Researcher: The target is a DUF1492 domain-containing protein, and the site is a mostly helical surface that includes a short loop.

Target sequence: MTKKELQRIYLLDLRISADIKELEKLNSLKYSIRSPSDFGEKVQSSVRNDNDLIEKIVDLETKINRNISELINLREDYKKKISDVDEEYGILLNLRYIQCLKWHEIAKIMHRSVEMIYKMHGKALNLIKDL

Starting nanobody: AVQLQASGGGFVQPGGSLRLSCAASGFLFSLYAMGWFRQAPGKEREFVSAISPGTGETYYADSVKGRFTISRDNSKNTVYLQMNSLRAEDTATYYCAAKASVFPLILEDADYWGQGTQVTVSS

Modeller: All structures and binding outcomes here are computed predictions, with no experimental measurement behind them. Numbering runs sequentially along each chain, without an antibody scheme.

Researcher: In CDR1, Leu28 rests against target Leu23 and Glu24, with a backbone hydrogen bond to Glu24. What does p.Leu28Thr do?

Modeller: It scores below the start. No reliable pose emerges, but threonine may be too short and polar to replace leucine's packing.

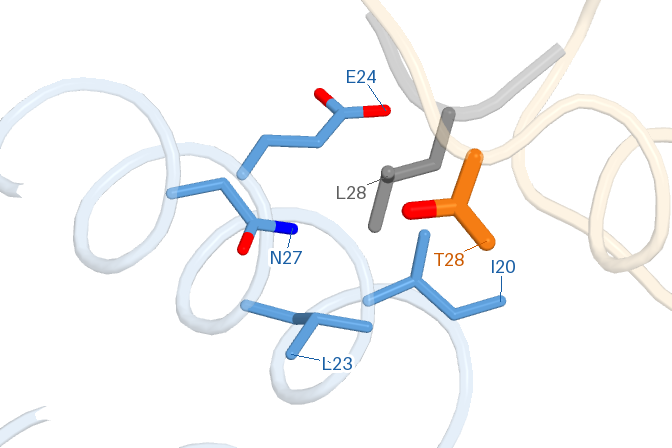
Close-up of p.Leu28Thr, old side chain gray and new orange, with target Ile20, Leu23, Glu24 and Asn27 in blue. Throughout, dashed lines are the polar contacts of just the one model drawn; the text counts only contacts that most of the models share.

Researcher: And p.Thr55Asp, at a CDR2 position with no steady target contact?

Modeller: It is predicted to be harmless, without a gain, so the start stays. Aspartate finds no lasting partner either.

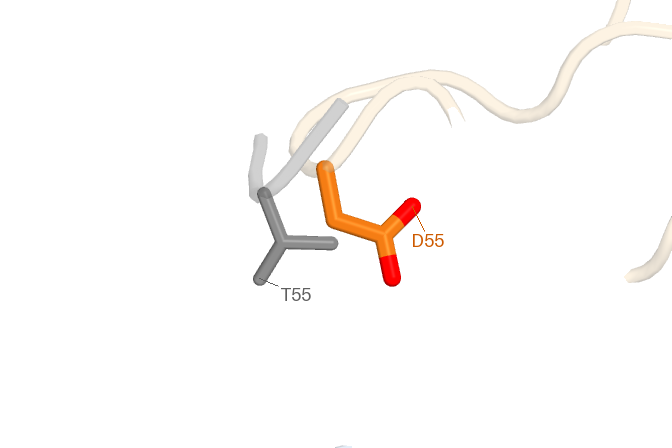
Close-up of p.Thr55Asp, with no target residue near enough to draw.

Researcher: In CDR3, Val102 touches target Ile68 and Leu71 and makes a backbone hydrogen bond to Asp13. What about p.Val102Lys?

Modeller: The modelled interaction gets much weaker. The pose becomes uncertain, plausibly because a charge is costly against those hydrophobic residues.

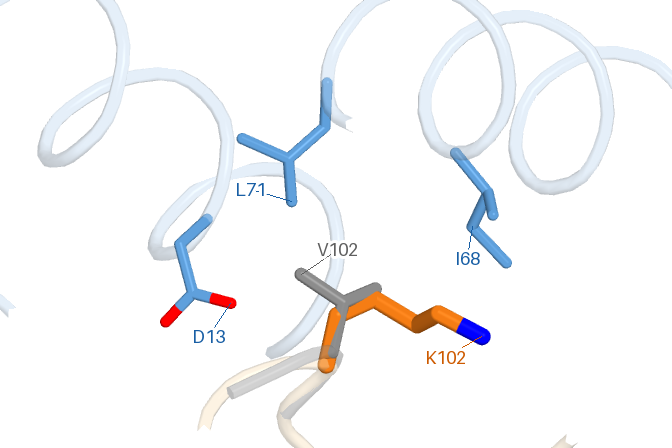
p.Val102Lys beside target Asp13, Ile68 and Leu71.

Researcher: How does p.Val102Leu/p.Pro104Ala fare? It changes that same valine and a proline that grazes target Arg75.

Modeller: It scores above the start and becomes the running best. Leu102 keeps target Asp13 and Leu71, while Ala104 has no steady contact. Binder Leu105 gains target Gln99 and Leu101, and binder Leu107 loses target Glu105. The loop may settle differently, but neither substitution can be credited alone.

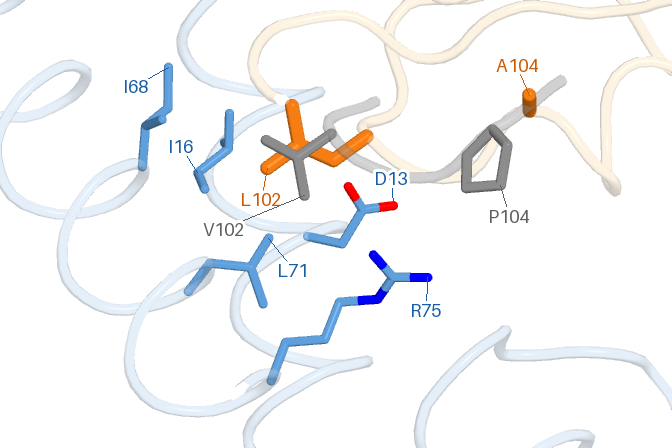
p.Val102Leu/p.Pro104Ala with target Asp13, Ile68, Leu71 and Arg75.

Researcher: Binder Phe27 brushes target Glu24, and binder Glu57 forms salt bridges with target Arg75 and Lys79. What of p.Phe27Arg/p.Glu57Gln?

Modeller: The pair is predicted to destabilize the complex greatly. There is no dependable pose; losing the salt bridges could contribute, as could the new arginine.

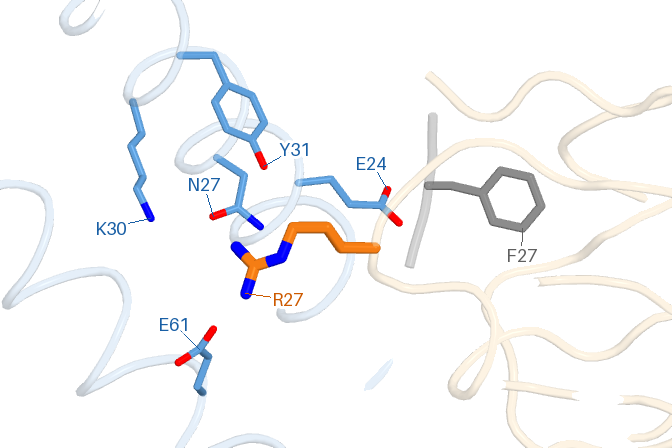
p.Phe27Arg laid onto the earlier pose, near target Glu24, Asn27 and Lys30.

Researcher: Consider p.Leu28Asn/p.Phe103Met. Besides the CDR1 leucine, it replaces a ring touching target Ile9, Asp13, Leu71, Arg75, Gln99 and Cys100.

Modeller: This variant scores far below the running best and cannot be placed confidently. A polar residue at 28 is again suspect, though methionine's share is unknown.

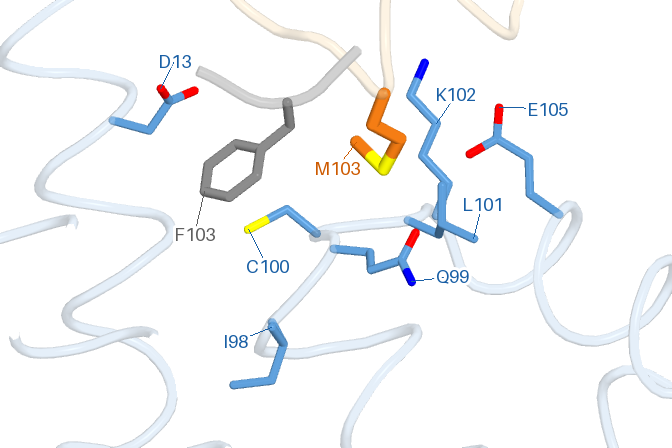
p.Phe103Met laid onto the earlier pose, near target Asp13, Gln99 and Cys100.

Researcher: What if that ring alone changes, with p.Phe103Val?

Modeller: The modelled interaction gets stronger, and valine is carried forward. It touches target Asp13, Arg75 and Cys100. A compact side chain may fit more easily, though the contacts alone don't explain the gain.

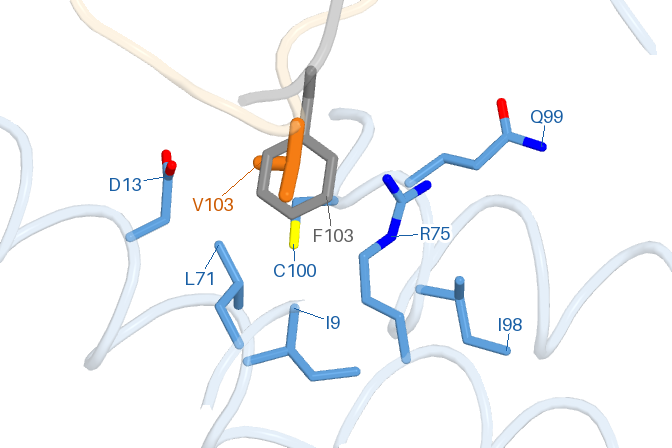
p.Phe103Val among target Ile9, Asp13, Leu71, Arg75 and Cys100.

Researcher: And p.Phe27Trp/p.Leu28Lys, where the phenylalanine skims target Glu24 and the leucine holds Leu23 and Glu24?

Modeller: It is predicted to be very harmful. Trp27 now lies against both target residues, but Lys28 has no stable contact. Binder Tyr112 gains a hydrogen bond to target Glu24, and binder Ala100 loses its packing against target Ser17. The new contacts apparently cannot replace the leucine's.

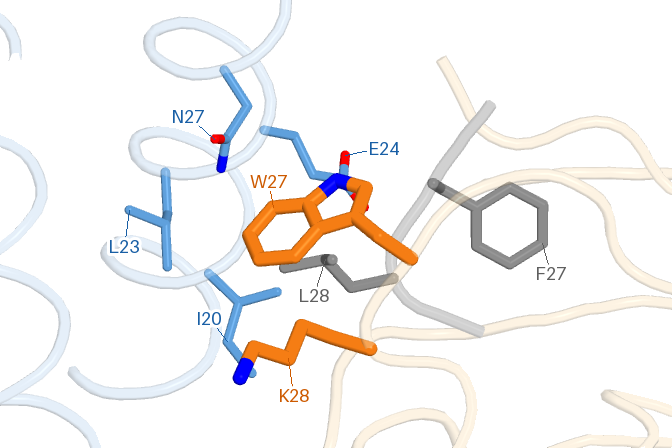
p.Phe27Trp/p.Leu28Lys beside target Ile20, Leu23, Glu24 and Asn27.

Researcher: Gly54 in CDR2 has no consistent partner. What does p.Gly54Val do?

Modeller: It is predicted to stabilize the complex and joins the running best. Val54 meets target Ile68, binder Thr55 reaches target Ile72, and binder Glu57 picks up a salt bridge to target Lys79. Valine probably covers hydrophobic surface that glycine leaves open.

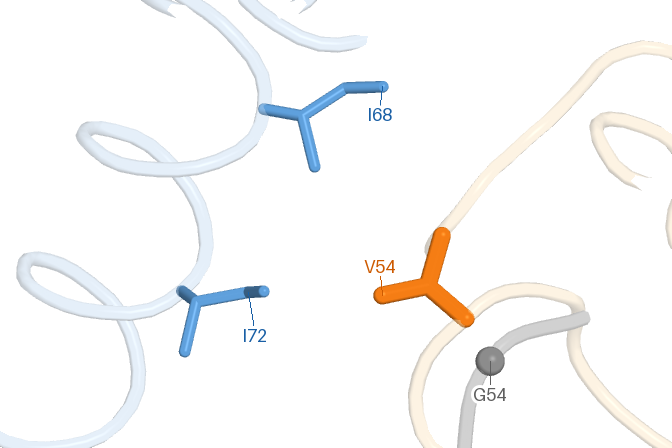
p.Gly54Val with target Ile68 and Ile72.

Researcher: What about p.Leu28Tyr/p.Ile106Phe? The leucine sits on target Leu23 and Glu24, the CDR3 isoleucine on target Leu101 and Glu105.

Modeller: The modelled interaction gets weaker. Both rings keep those partners, and Tyr28 adds packing and a hydrogen bond with target Asn27, while binder Thr55 loses target Ile72. These contacts don't clearly explain the decline.

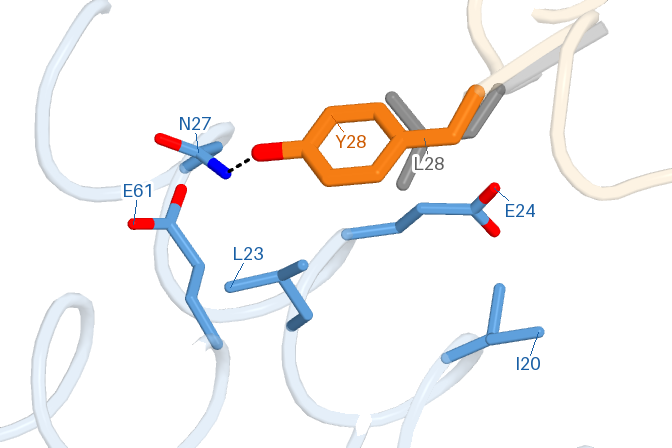
p.Leu28Tyr near target Leu23, Glu24 and Asn27.

Researcher: Binder Ala104 still has no steady contact. What happens on restoring proline, with p.Ala104Pro?

Modeller: It scores level with the running best, so alanine stays. Pro104 touches target Gln99, and other contacts come and go. This suggests Leu102 drives the earlier paired gain, although the background now differs.

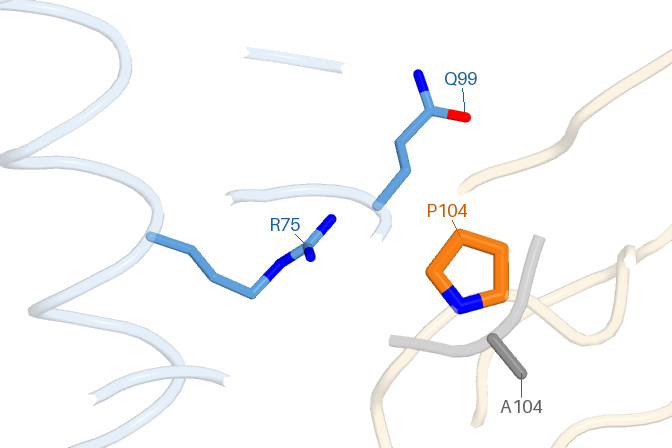
p.Ala104Pro beside target Arg75 and Gln99.

Researcher: And p.Ile106Phe alone, where isoleucine meets target Leu101 and Glu105?

Modeller: It is predicted to be harmless but is not kept. The ring retains target Glu105 and trades Leu101 for Ile109, perhaps an even hydrophobic exchange. That points to binder Tyr28 as the liability in the earlier pair.

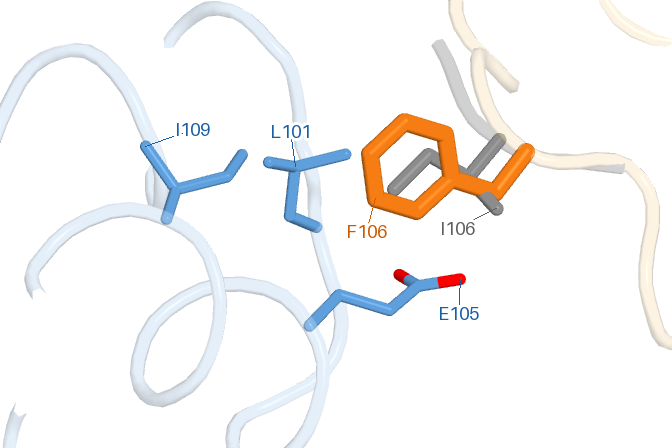
p.Ile106Phe with target Leu101, Glu105 and Ile109.

Researcher: Take p.Ser101Gly/p.Leu102His. Both old residues hydrogen-bond to target Asp13, and the leucine also contacts target Ile68 and Leu71.

Modeller: That scores far below the running best. Gly101 loses the hydrogen bond, His102 keeps target Asp13 and Leu71 but not Ile68, and binder Asp109 loses its salt bridge to target Lys102. Despite some new contacts elsewhere, a looser loop or a polar ring on hydrophobic surface could be responsible.

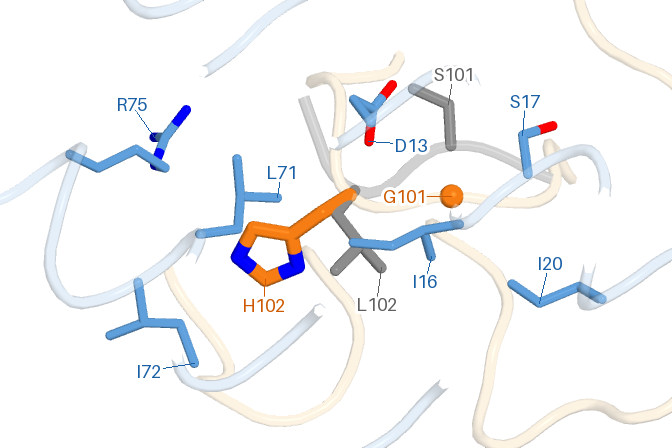
p.Ser101Gly/p.Leu102His among target Asp13, Ser17, Ile20 and Leu71.

Researcher: Binder Val103 now touches target Asp13, Leu71 and Cys100. How does p.Val103Ile compare?

Modeller: The modelled interaction is essentially unchanged, and valine stays. Isoleucine keeps target Asp13 and Cys100, while binder Ile106 and Asp109 lose contacts. Either branched side chain seems to fit.

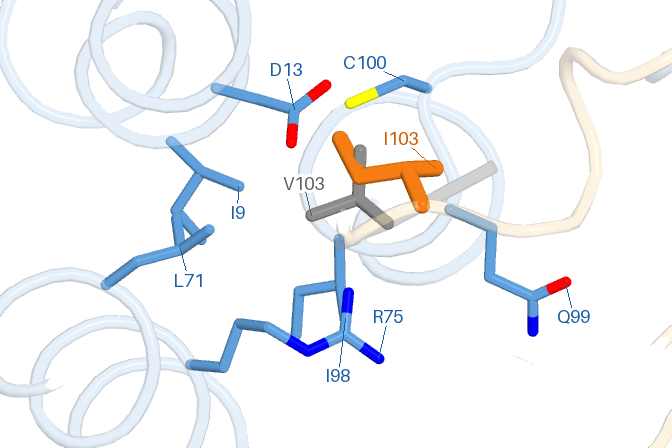
p.Val103Ile near target Asp13, Leu71 and Cys100.

Researcher: What of p.Leu28Thr/p.Glu108Asp? Alongside the leucine on target Leu23 and Glu24, it changes a glutamate that hydrogen-bonds to target His104 near the like-charged Glu105.

Modeller: It is predicted to destabilize the complex severely, leaving no trustworthy pose. Thr28 is already unfavorable alone, and the shorter aspartate may add to the cost.

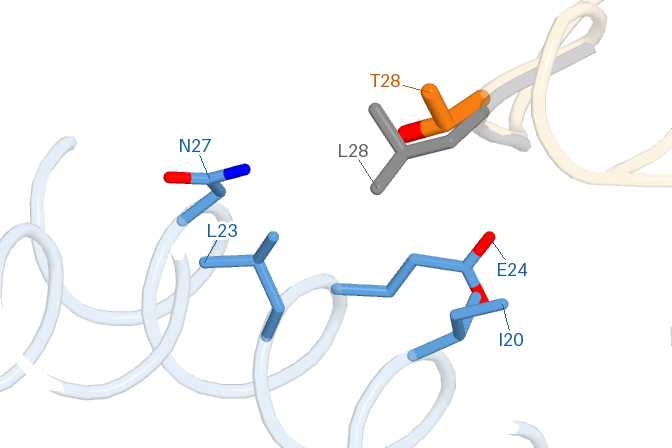
p.Leu28Thr laid onto the earlier pose, beside target Leu23 and Glu24.

Researcher: And p.Glu108Lys/p.Asp111Gln, changing that glutamate and an aspartate salt-bridged to target Lys21?

Modeller: The modelled interaction gets far weaker, and the placement is uncertain. Lysine might seem suited to target Glu105, but disrupting the links to target His104 and Lys21 may matter more. The two effects can't be separated.

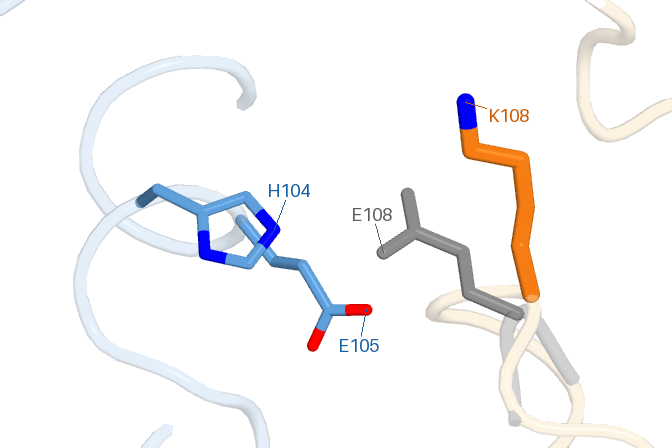
p.Glu108Lys laid onto the earlier pose, near target His104 and Glu105.

Researcher: Tyr32 in CDR1 lies against target Ile20 and Glu24, hydrogen-bonding to the latter. What does p.Tyr32Phe do?

Modeller: It is predicted to be harmful. The ring's packing survives, but the hydrogen bond disappears, and binder Thr55 loses target Ile72. The hydroxyl's bond to the carboxylate likely matters.

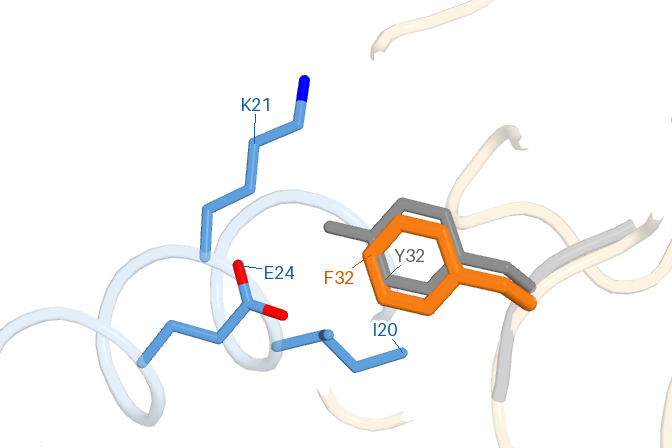
p.Tyr32Phe with target Ile20, Lys21 and Glu24.

Researcher: What about p.Glu57Asp, shortening the residue that bridges target Arg75 and Lys79?

Modeller: It scores about the same, so glutamate remains. Aspartate pairs only with target Arg75, which suggests the Lys79 bridge is dispensable.

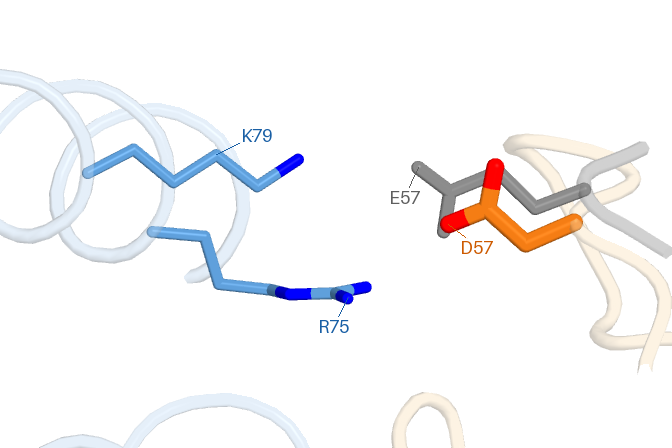
p.Glu57Asp beside target Arg75 and Lys79.

Researcher: Which design is best overall?

Modeller: The one carrying p.Gly54Val/p.Val102Leu/p.Phe103Val/p.Pro104Ala. It scores far above the start, with a confidently predicted interface.

Its sequence: AVQLQASGGGFVQPGGSLRLSCAASGFLFSLYAMGWFRQAPGKEREFVSAISPVTGETYYADSVKGRFTISRDNSKNTVYLQMNSLRAEDTATYYCAAKASLVALILEDADYWGQGTQVTVSS

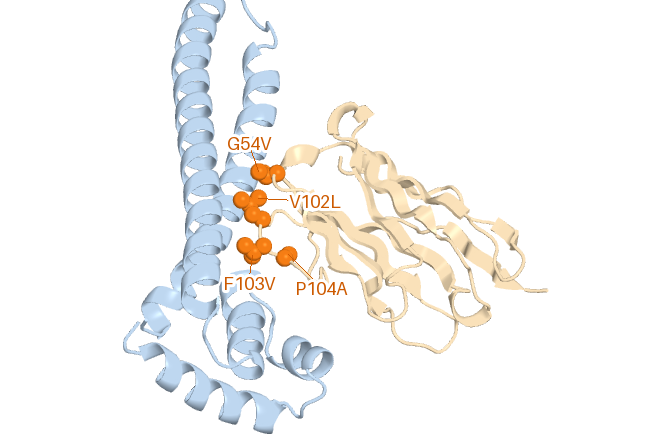
The whole final complex, target pale blue and binder pale orange, with side chains that differ from the start as orange spheres.

Researcher: So what does this target want from a binder?

Modeller: The predictions favor aliphatic side chains on its hydrophobic patches: binder Leu28 on target Leu23, binder Val54 and Leu102 around target Ile68 and Leu71, and valine or isoleucine at binder position 103, by target Cys100.

Around these, they favor binder Tyr32 hydrogen-bonding to target Glu24. The best model also pairs binder Ser101 with target Asp13, and binder acids at 57, 108 and 111 with target Arg75, His104 and Lys21 respectively, though the evidence for needing these comes from paired substitutions. Binder positions 55, 104 and 106 tolerate the alternatives tried.

For the binder, the predictions argue against replacing Leu28, putting lysine or possibly histidine at 102, keeping phenylalanine at 103, or removing the Tyr32 hydroxyl.